# Fitting a nanobody to thioredoxin

A leucine sits between the two cysteines of our target, a bacterial thioredoxin, on a largely hydrophobic surface. All structures and changes in binding discussed here come from computation, not measurement.

Target: MILLTDENFKEEIQNSQKPMLVDFWSAHCLPCFMLFPVLEKLSEEYKDRALFAKLNIDESPNTARDYEIDRIPLVLLFKEGKLAGGFVGFQPEETVKEWLEKNLAQ

Starting nanobody: QVKLEESGGGLVQAGGSLRLSCAASGRTSSILGMGWFRQTPGKERELVAAINVGTGDSHYADSVKGRFTISRDNAKSTVYLQMNSLKPEDTAVYYCAALLGPLLETYWGPGTQVTVSS

Structure prediction before any mutation:
């Protein structure tokens, strides 16, 4: 997965040639770490259709503030540099797959 | 709700080993995952290891990979952390955590001190 920080977030989102899924996480968040294996597996399965990235909100507070992040894990989908969807909280693999199919259709 | 109780902490020499246990009681059938976090003075609590109780998938902090192992005894609703090759920088209060469904609430134990002397 691509590592996003306050320093590269805007550039990576704007320059992405595919939809980009961003996982906002914290080192203090148990459900965040349960979601990582799900997203790592799906990042390989969806490699041709989307880019997968993660951002640690503890180390990138400016981006966390810009998106008013108050619940994690937060997963946001960007298409052509614009927010296109998202979900909050741990979800099992099959639920994330269903969400991806719905939100990547177009 | 669930209650978490850690045990197995203490003082150990560098290079030594400890095994932490976390016993869960209450609504243990609702537990989706468990993990261990640690906190050093002046810093926030951070992940050590996590395990998905349904799939057995685990995740480790880079600083403990190859030295620590998380495991679970489903019959006893207990999670363990085997800590080998301990270093002074592993000194911390270790907290057990459990993620419960369907509301995805995280419950924490009171913590157990691990002190690794040089």

Numbering is sequential along each chain. Swapped residues belong to the binder, and the residues they touch belong to the target. Each mutant is compared with the parent sequence, the best design so far, which only an improvement replaces.

## Mutant 1

Problem: In CDR2, Asn52 rests against target Met34. Is tyrosine in its place likely to gain or lose affinity?

Solution: Likely neither, so the parent stays. The ring also reaches Phe90 and Pro92, but binder Leu47 loses a backbone hydrogen bond to target Ala27, perhaps offsetting that.

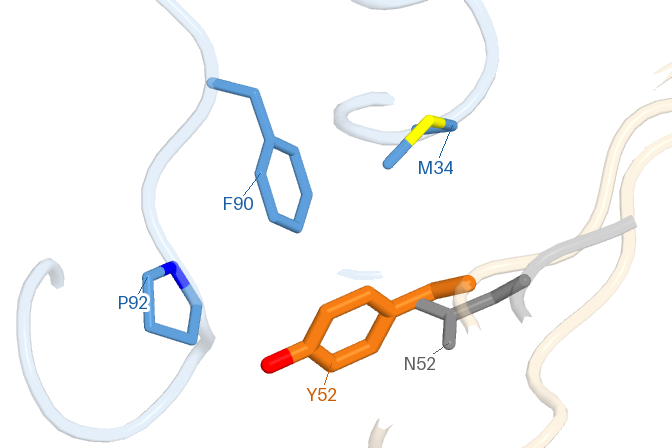
Tyrosine (orange) in place of Asn52 (gray), with target Met34, Phe90 and Pro92 (blue). Dashes in these pictures mark polar contacts in a single prediction; a bond that most other predictions lack is treated as absent in the text.

## Mutant 2

Problem: Gly33 grazes Leu30 and Met34; CDR3's Leu99 presses on both and Pro31. How does serine in place of Gly33, with isoleucine in place of Leu99, compare?

Solution: Predicted binding falls far short. No reliable pose emerges; added bulk or branching may crowd this patch.

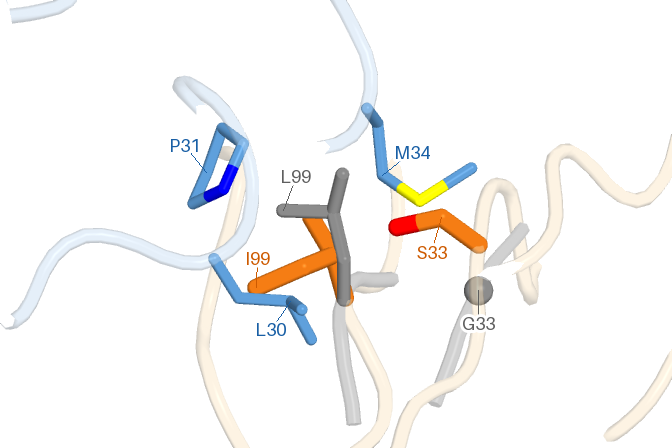
Serine and isoleucine in place of Gly33 and Leu99, with target Leu30, Pro31 and Met34.

## Mutant 3

Problem: Ala97 skims Leu30, which Leu99 also contacts. Does phenylalanine in place of both improve binding?

Solution: No, a predicted regression. The pose is uncertain, and two rings may be too bulky here.

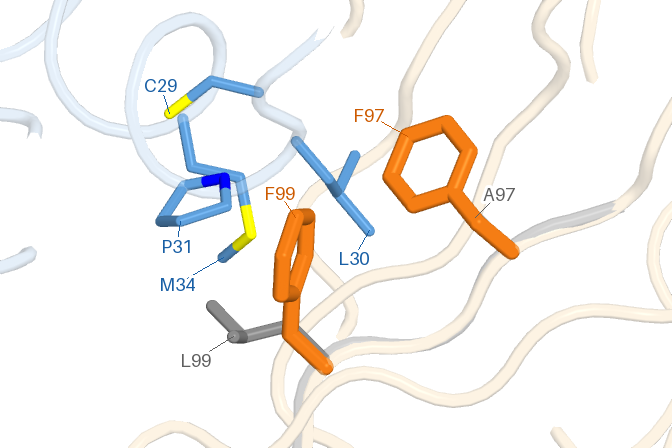
Phenylalanines in place of Ala97 and Leu99, overlaid on the earlier pose with target Leu30, Pro31 and Met34.

## Mutant 4

Problem: Asn52 meets Met34, and CDR3's Leu104 meets Gly89. Is binding better or worse with tyrosine and serine in their respective places?

Solution: Far better, by prediction, and both swaps carry forward. Tyr52 spans Met34, Phe90 and Pro92, while Ser104 brushes Pro31 and Ile72. Since tyrosine alone is neutral, serine appears decisive in this pairing, perhaps letting the loop settle.

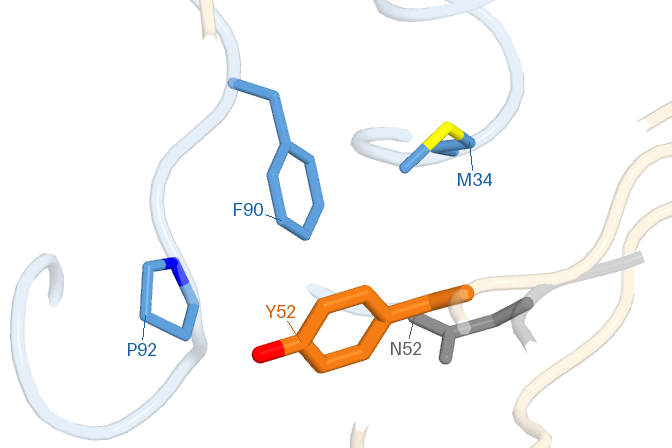
Tyrosine in place of Asn52, with target Met34, Phe90 and Pro92.

## Mutant 5

Problem: Leu99 contacts Pro31 and Met34; Ser104 brushes Pro31 and Ile72. Does affinity rise or fall with methionine in place of Leu99 and threonine in place of Ser104?

Solution: It likely falls sharply. Met99 adds Phe90, but Thr104 has no stable contact and binder Pro102 loses its backbone hydrogen bond with Phe90, suggesting a displaced loop.

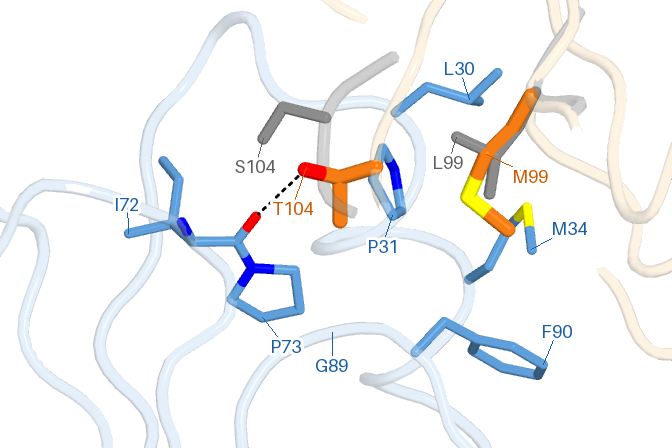
Methionine and threonine in place of Leu99 and Ser104, with target Pro31, Met34, Ile72 and Phe90.

## Mutant 6

Problem: CDR2's Asp57 grazes Pro37; Leu99 contacts Pro31 and Met34. How does threonine in place of Asp57, with serine in place of Leu99, compare?

Solution: It outperforms the parent sequence in prediction and replaces it. Thr57 rests on Pro37, Ser99 on Leu30 and Pro31, and binder Leu32 reaches Met34. Shedding charge, bulk or both may allow a closer fit.

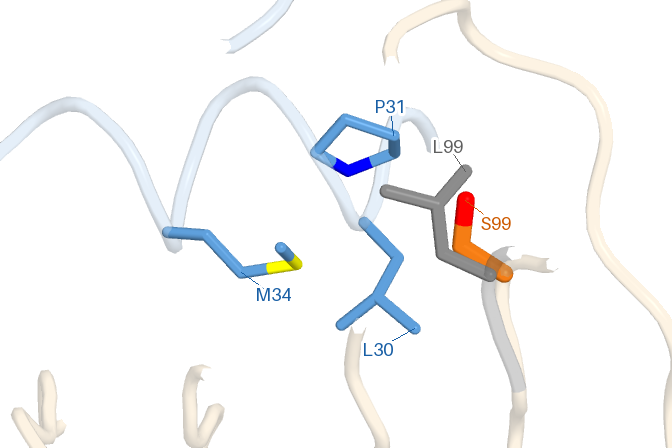
Serine in place of Leu99, with target Leu30, Pro31 and Met34.

## Mutant 7

Problem: CDR1's Leu32 shares Met34 and Phe90 with Tyr52, which also reaches Pro92. Do glycine in place of Leu32 and asparagine in place of Tyr52 improve binding?

Solution: No, a large predicted regression. Both retain only Met34, glycine faintly, probably leaving hydrophobic surface uncovered.

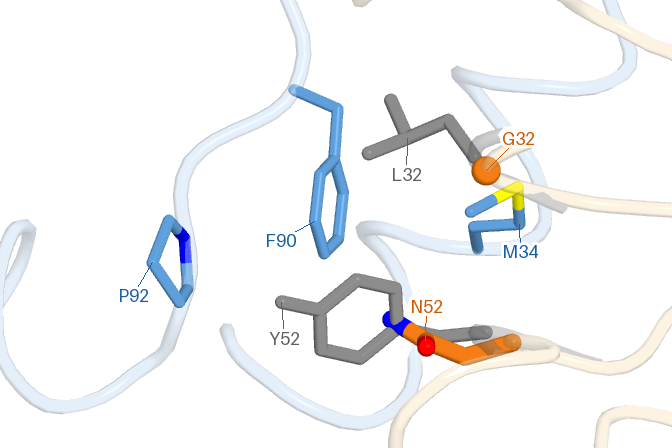
Glycine and asparagine in place of Leu32 and Tyr52, with target Met34, Phe90 and Pro92.

## Mutant 8

Problem: Ala98 skims Leu30; Leu103 lies against Arg71 and Val88. Is binding better or worse with phenylalanine in place of Ala98 and valine in place of Leu103?

Solution: Neither, it is expected to be similar. Both new residues make only glancing contacts, suggesting that Leu103's packing is dispensable.

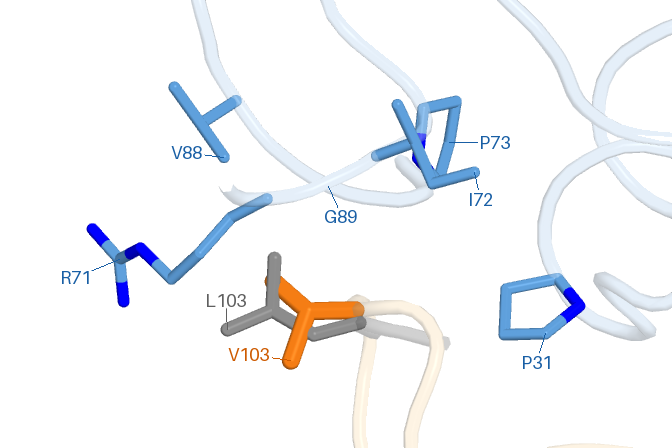
Valine in place of Leu103, with target Arg71, Ile72 and Val88.

## Mutant 9

Problem: Ser99 contacts Leu30 and Pro31; Thr106 grazes both and His28. Does affinity rise or fall with arginine in place of Ser99 and isoleucine in place of Thr106?

Solution: A steep fall is predicted. No dependable pose forms, though a long, charged arginine plausibly suits this nonpolar patch poorly.

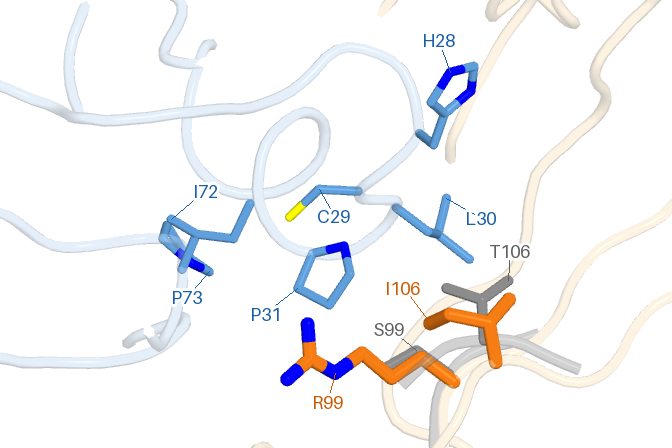
Arginine and isoleucine in place of Ser99 and Thr106, overlaid on the earlier pose with target His28, Leu30 and Pro31.

## Mutant 10

Problem: Tyr52 covers Met34, Phe90 and Pro92; Ser58 skims Pro37. How does asparagine in place of Tyr52, with threonine in place of Ser58, compare?

Solution: Predicted binding falls short. Thr58 still skims Pro37, while Asn52 keeps only Met34, so the initially neutral ring may matter in this parent.

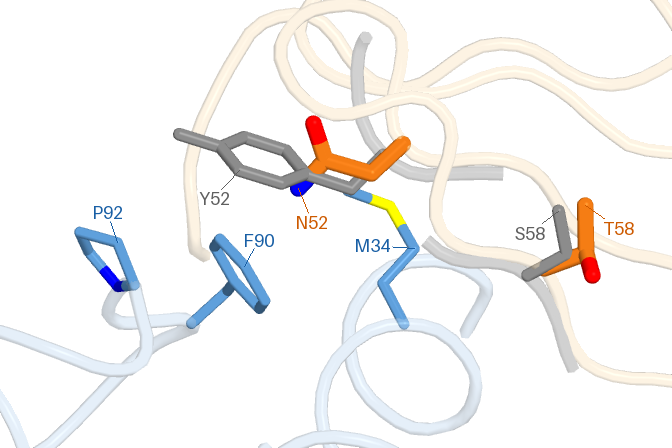
Asparagine and threonine in place of Tyr52 and Ser58, with target Met34, Phe90 and Pro92.

## Mutant 11

Problem: Leu32 contacts Met34 and Phe90; CDR2's His59 contacts Phe33, Phe36 and Pro37. Do methionine in place of Leu32 and tryptophan in place of His59 improve binding?

Solution: No, a large computed regression. Both keep their partners, but binder Phe37 and Ala50 lose target Phe33, perhaps pushed away by the added bulk.

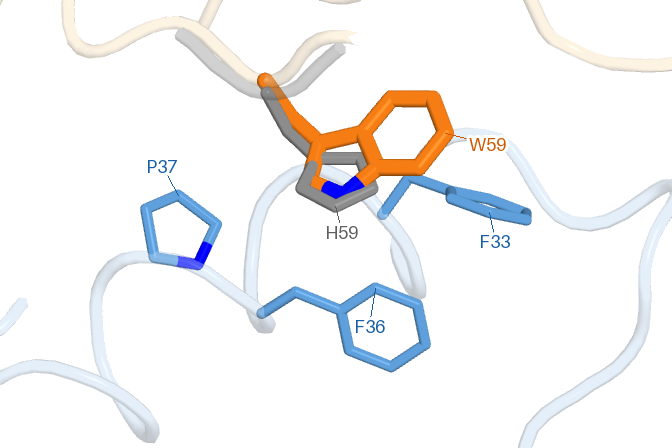
Tryptophan in place of His59, with target Phe33, Phe36 and Pro37.

## Mutant 12

Problem: CDR3's Thr106 lightly touches His28, Leu30 and Pro31. Is binding better or worse with glutamine in its place?

Solution: Better, by prediction, and the swap carries forward. Gln106 hydrogen-bonds to the backbone of His28, probably because its longer side chain spans a gap that threonine cannot.

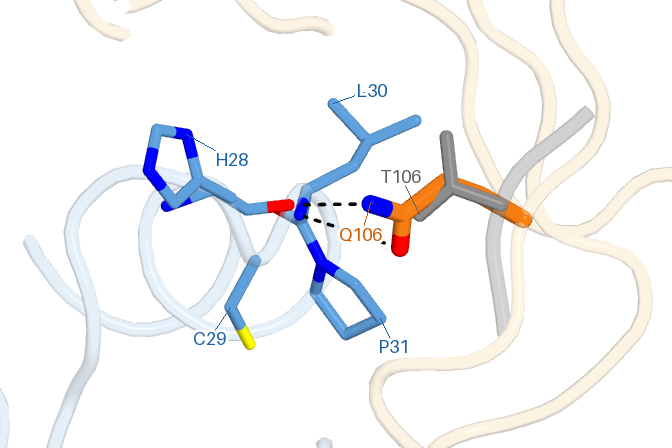
Glutamine in place of Thr106, with target His28, Cys29, Leu30 and Pro31.

## Mutant 13

Problem: Gln106 bonds to His28's backbone. Is tyrosine in its place likely to gain or lose affinity?

Solution: A heavy loss is expected. Tyr106 bonds to the backbones of His28 and Leu30, yet binder Phe37, Tyr52 and Ser99 lose target Phe33, Pro92 and Pro31, respectively. Accommodating the ring may shift the whole binder.

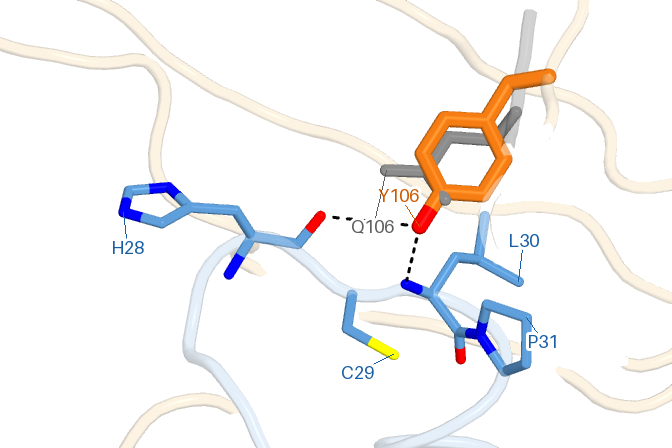
Tyrosine in place of Gln106, with target His28, Leu30 and Pro31.

## Mutant 14

Problem: His59 meets Phe33, Phe36 and Pro37; Ala97 skims Leu30. How does tyrosine in place of His59, with tryptophan in place of Ala97, compare?

Solution: It falls far short in prediction. Without a trustworthy pose, crowding is only a guess, though it fits the earlier enlargements at both positions.

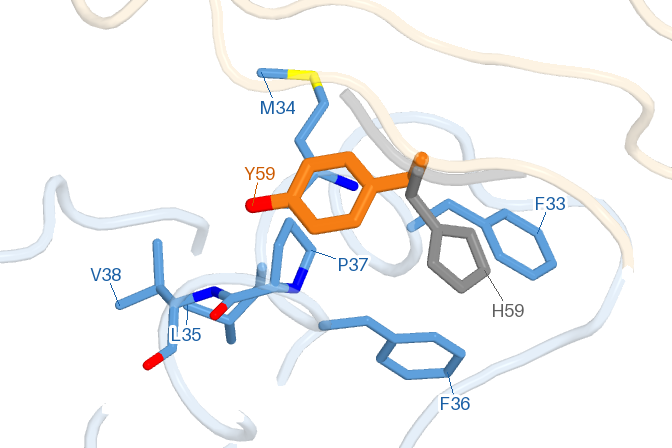
Tyrosine in place of His59, overlaid on the earlier pose with target Phe33, Phe36 and Pro37.

## Mutant 15

Problem: Ser104 now contacts Cys29 and Ile72, bonding backbone to backbone with the latter. Does glutamine in its place improve binding?

Solution: No, predicted binding holds level. Gln104 keeps those contacts and adds a hydrogen bond to His28's backbone, which may merely repay the cost of displacing water.

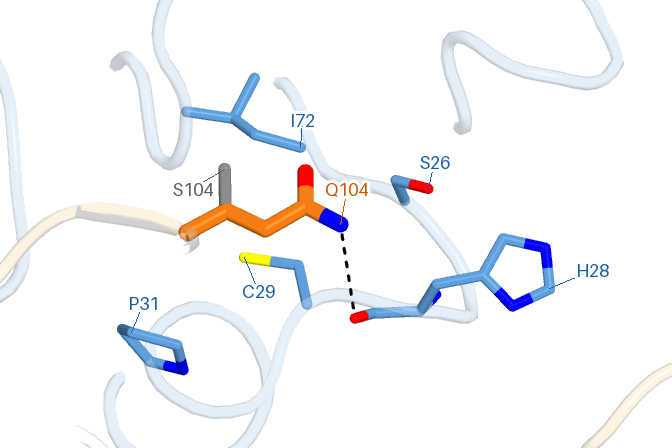
Glutamine in place of Ser104, with target His28, Cys29 and Ile72.

## Mutant 16

Problem: Tyr52 covers Met34, Phe90 and Pro92; Gly101 grazes Pro31. Is binding better or worse with methionine in place of Tyr52 and isoleucine in place of Gly101?

Solution: Far worse, as modelled. Met52 misses Pro92, and Ile101 adds no packing. Losing the ring, glycine's flexibility or both could be responsible.

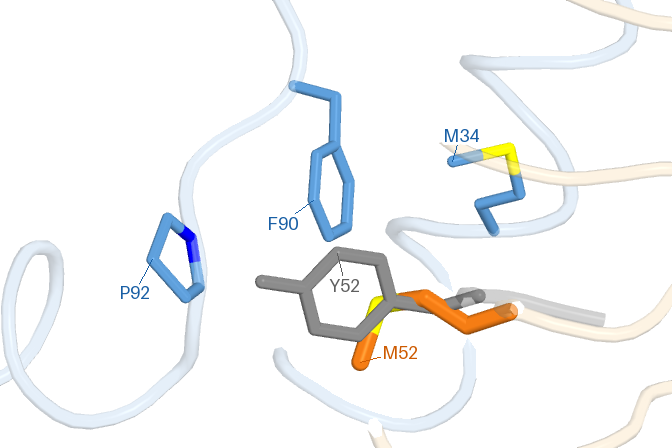
Methionine in place of Tyr52, with target Met34, Phe90 and Pro92.

## Mutant 17

Problem: Ala50 meets Phe33; Pro102 rests on Gly89 and Phe90, bonding to the latter's backbone. Does affinity rise or fall with tryptophan in place of Ala50 and asparagine in place of Pro102?

Solution: Computed affinity falls sharply. The pose is unresolved; tryptophan may not fit, or CDR3 may need proline's rigidity.

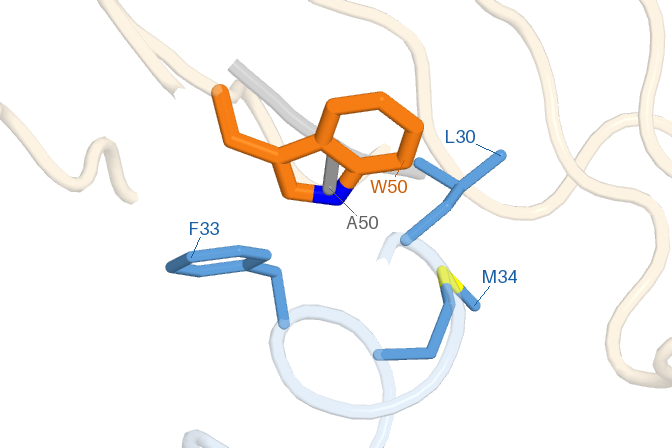
Tryptophan in place of Ala50, with target Leu30, Phe33 and Met34.

## Mutant 18

Problem: Leu32 contacts Met34 and Phe90; Ser58 skims Pro37. How does asparagine in place of Leu32, with histidine in place of Ser58, compare?

Solution: Predicted binding falls short. His58 stays peripheral, while Asn32 only brushes Met34 and Phe90. A polar amide probably covers them less well than leucine.

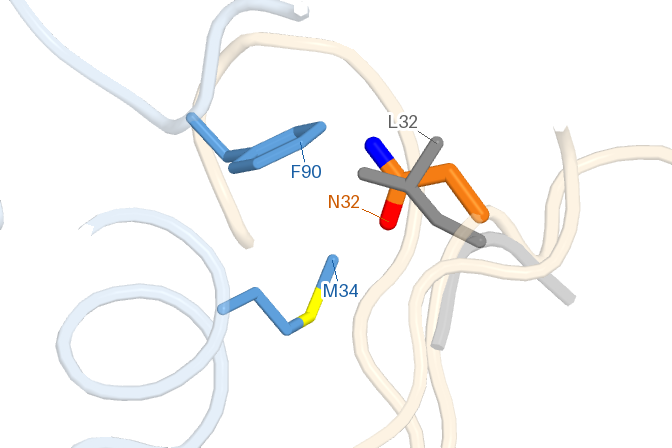
Asparagine in place of Leu32, with target Met34 and Phe90.

## What this target wants

The best design is mutant 12, predicted to bind far better than the start. It carries the new residues Tyr52, Thr57, Ser99, Ser104 and Gln106.

Final nanobody: QVKLEESGGGLVQAGGSLRLSCAASGRTSSILGMGWFRQTPGKERELVAAIYVGTGTSHYADSVKGRFTISRDNAKSTVYLQMNSLKPEDTAVYYCAASLGPLSEQYWGPGTQVTVSS

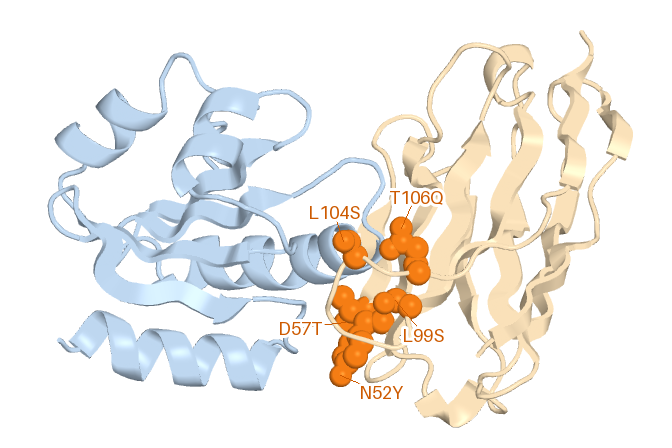
The final complex, with the target pale blue, the binder pale orange and changed side chains as orange spheres.

The predictions favor hydrophobic cover for target Met34 and Phe90, supplied by binder Leu32 and the ring of Tyr52. Along the target helix bearing Phe33 and Pro37, they favor modest side chains: binder Ala50, Thr57 and His59. Framework Phe37 adds packing against target His28, Leu30 and Phe33.

In CDR3, they favor small residues at 99 and 104, backbone hydrogen bonds from Pro102 and Ser104 to target Phe90 and Ile72, and a slender, polar glutamine at 106 reaching target His28.

They argue against tyrosine at binder position 106 and, less certainly because those swaps come in pairs, against large rings at 50, 59 or 97, bulk or charge at 99, and tiny or polar residues at 32. An added contact seems to help only when the rest of the interface stays seated.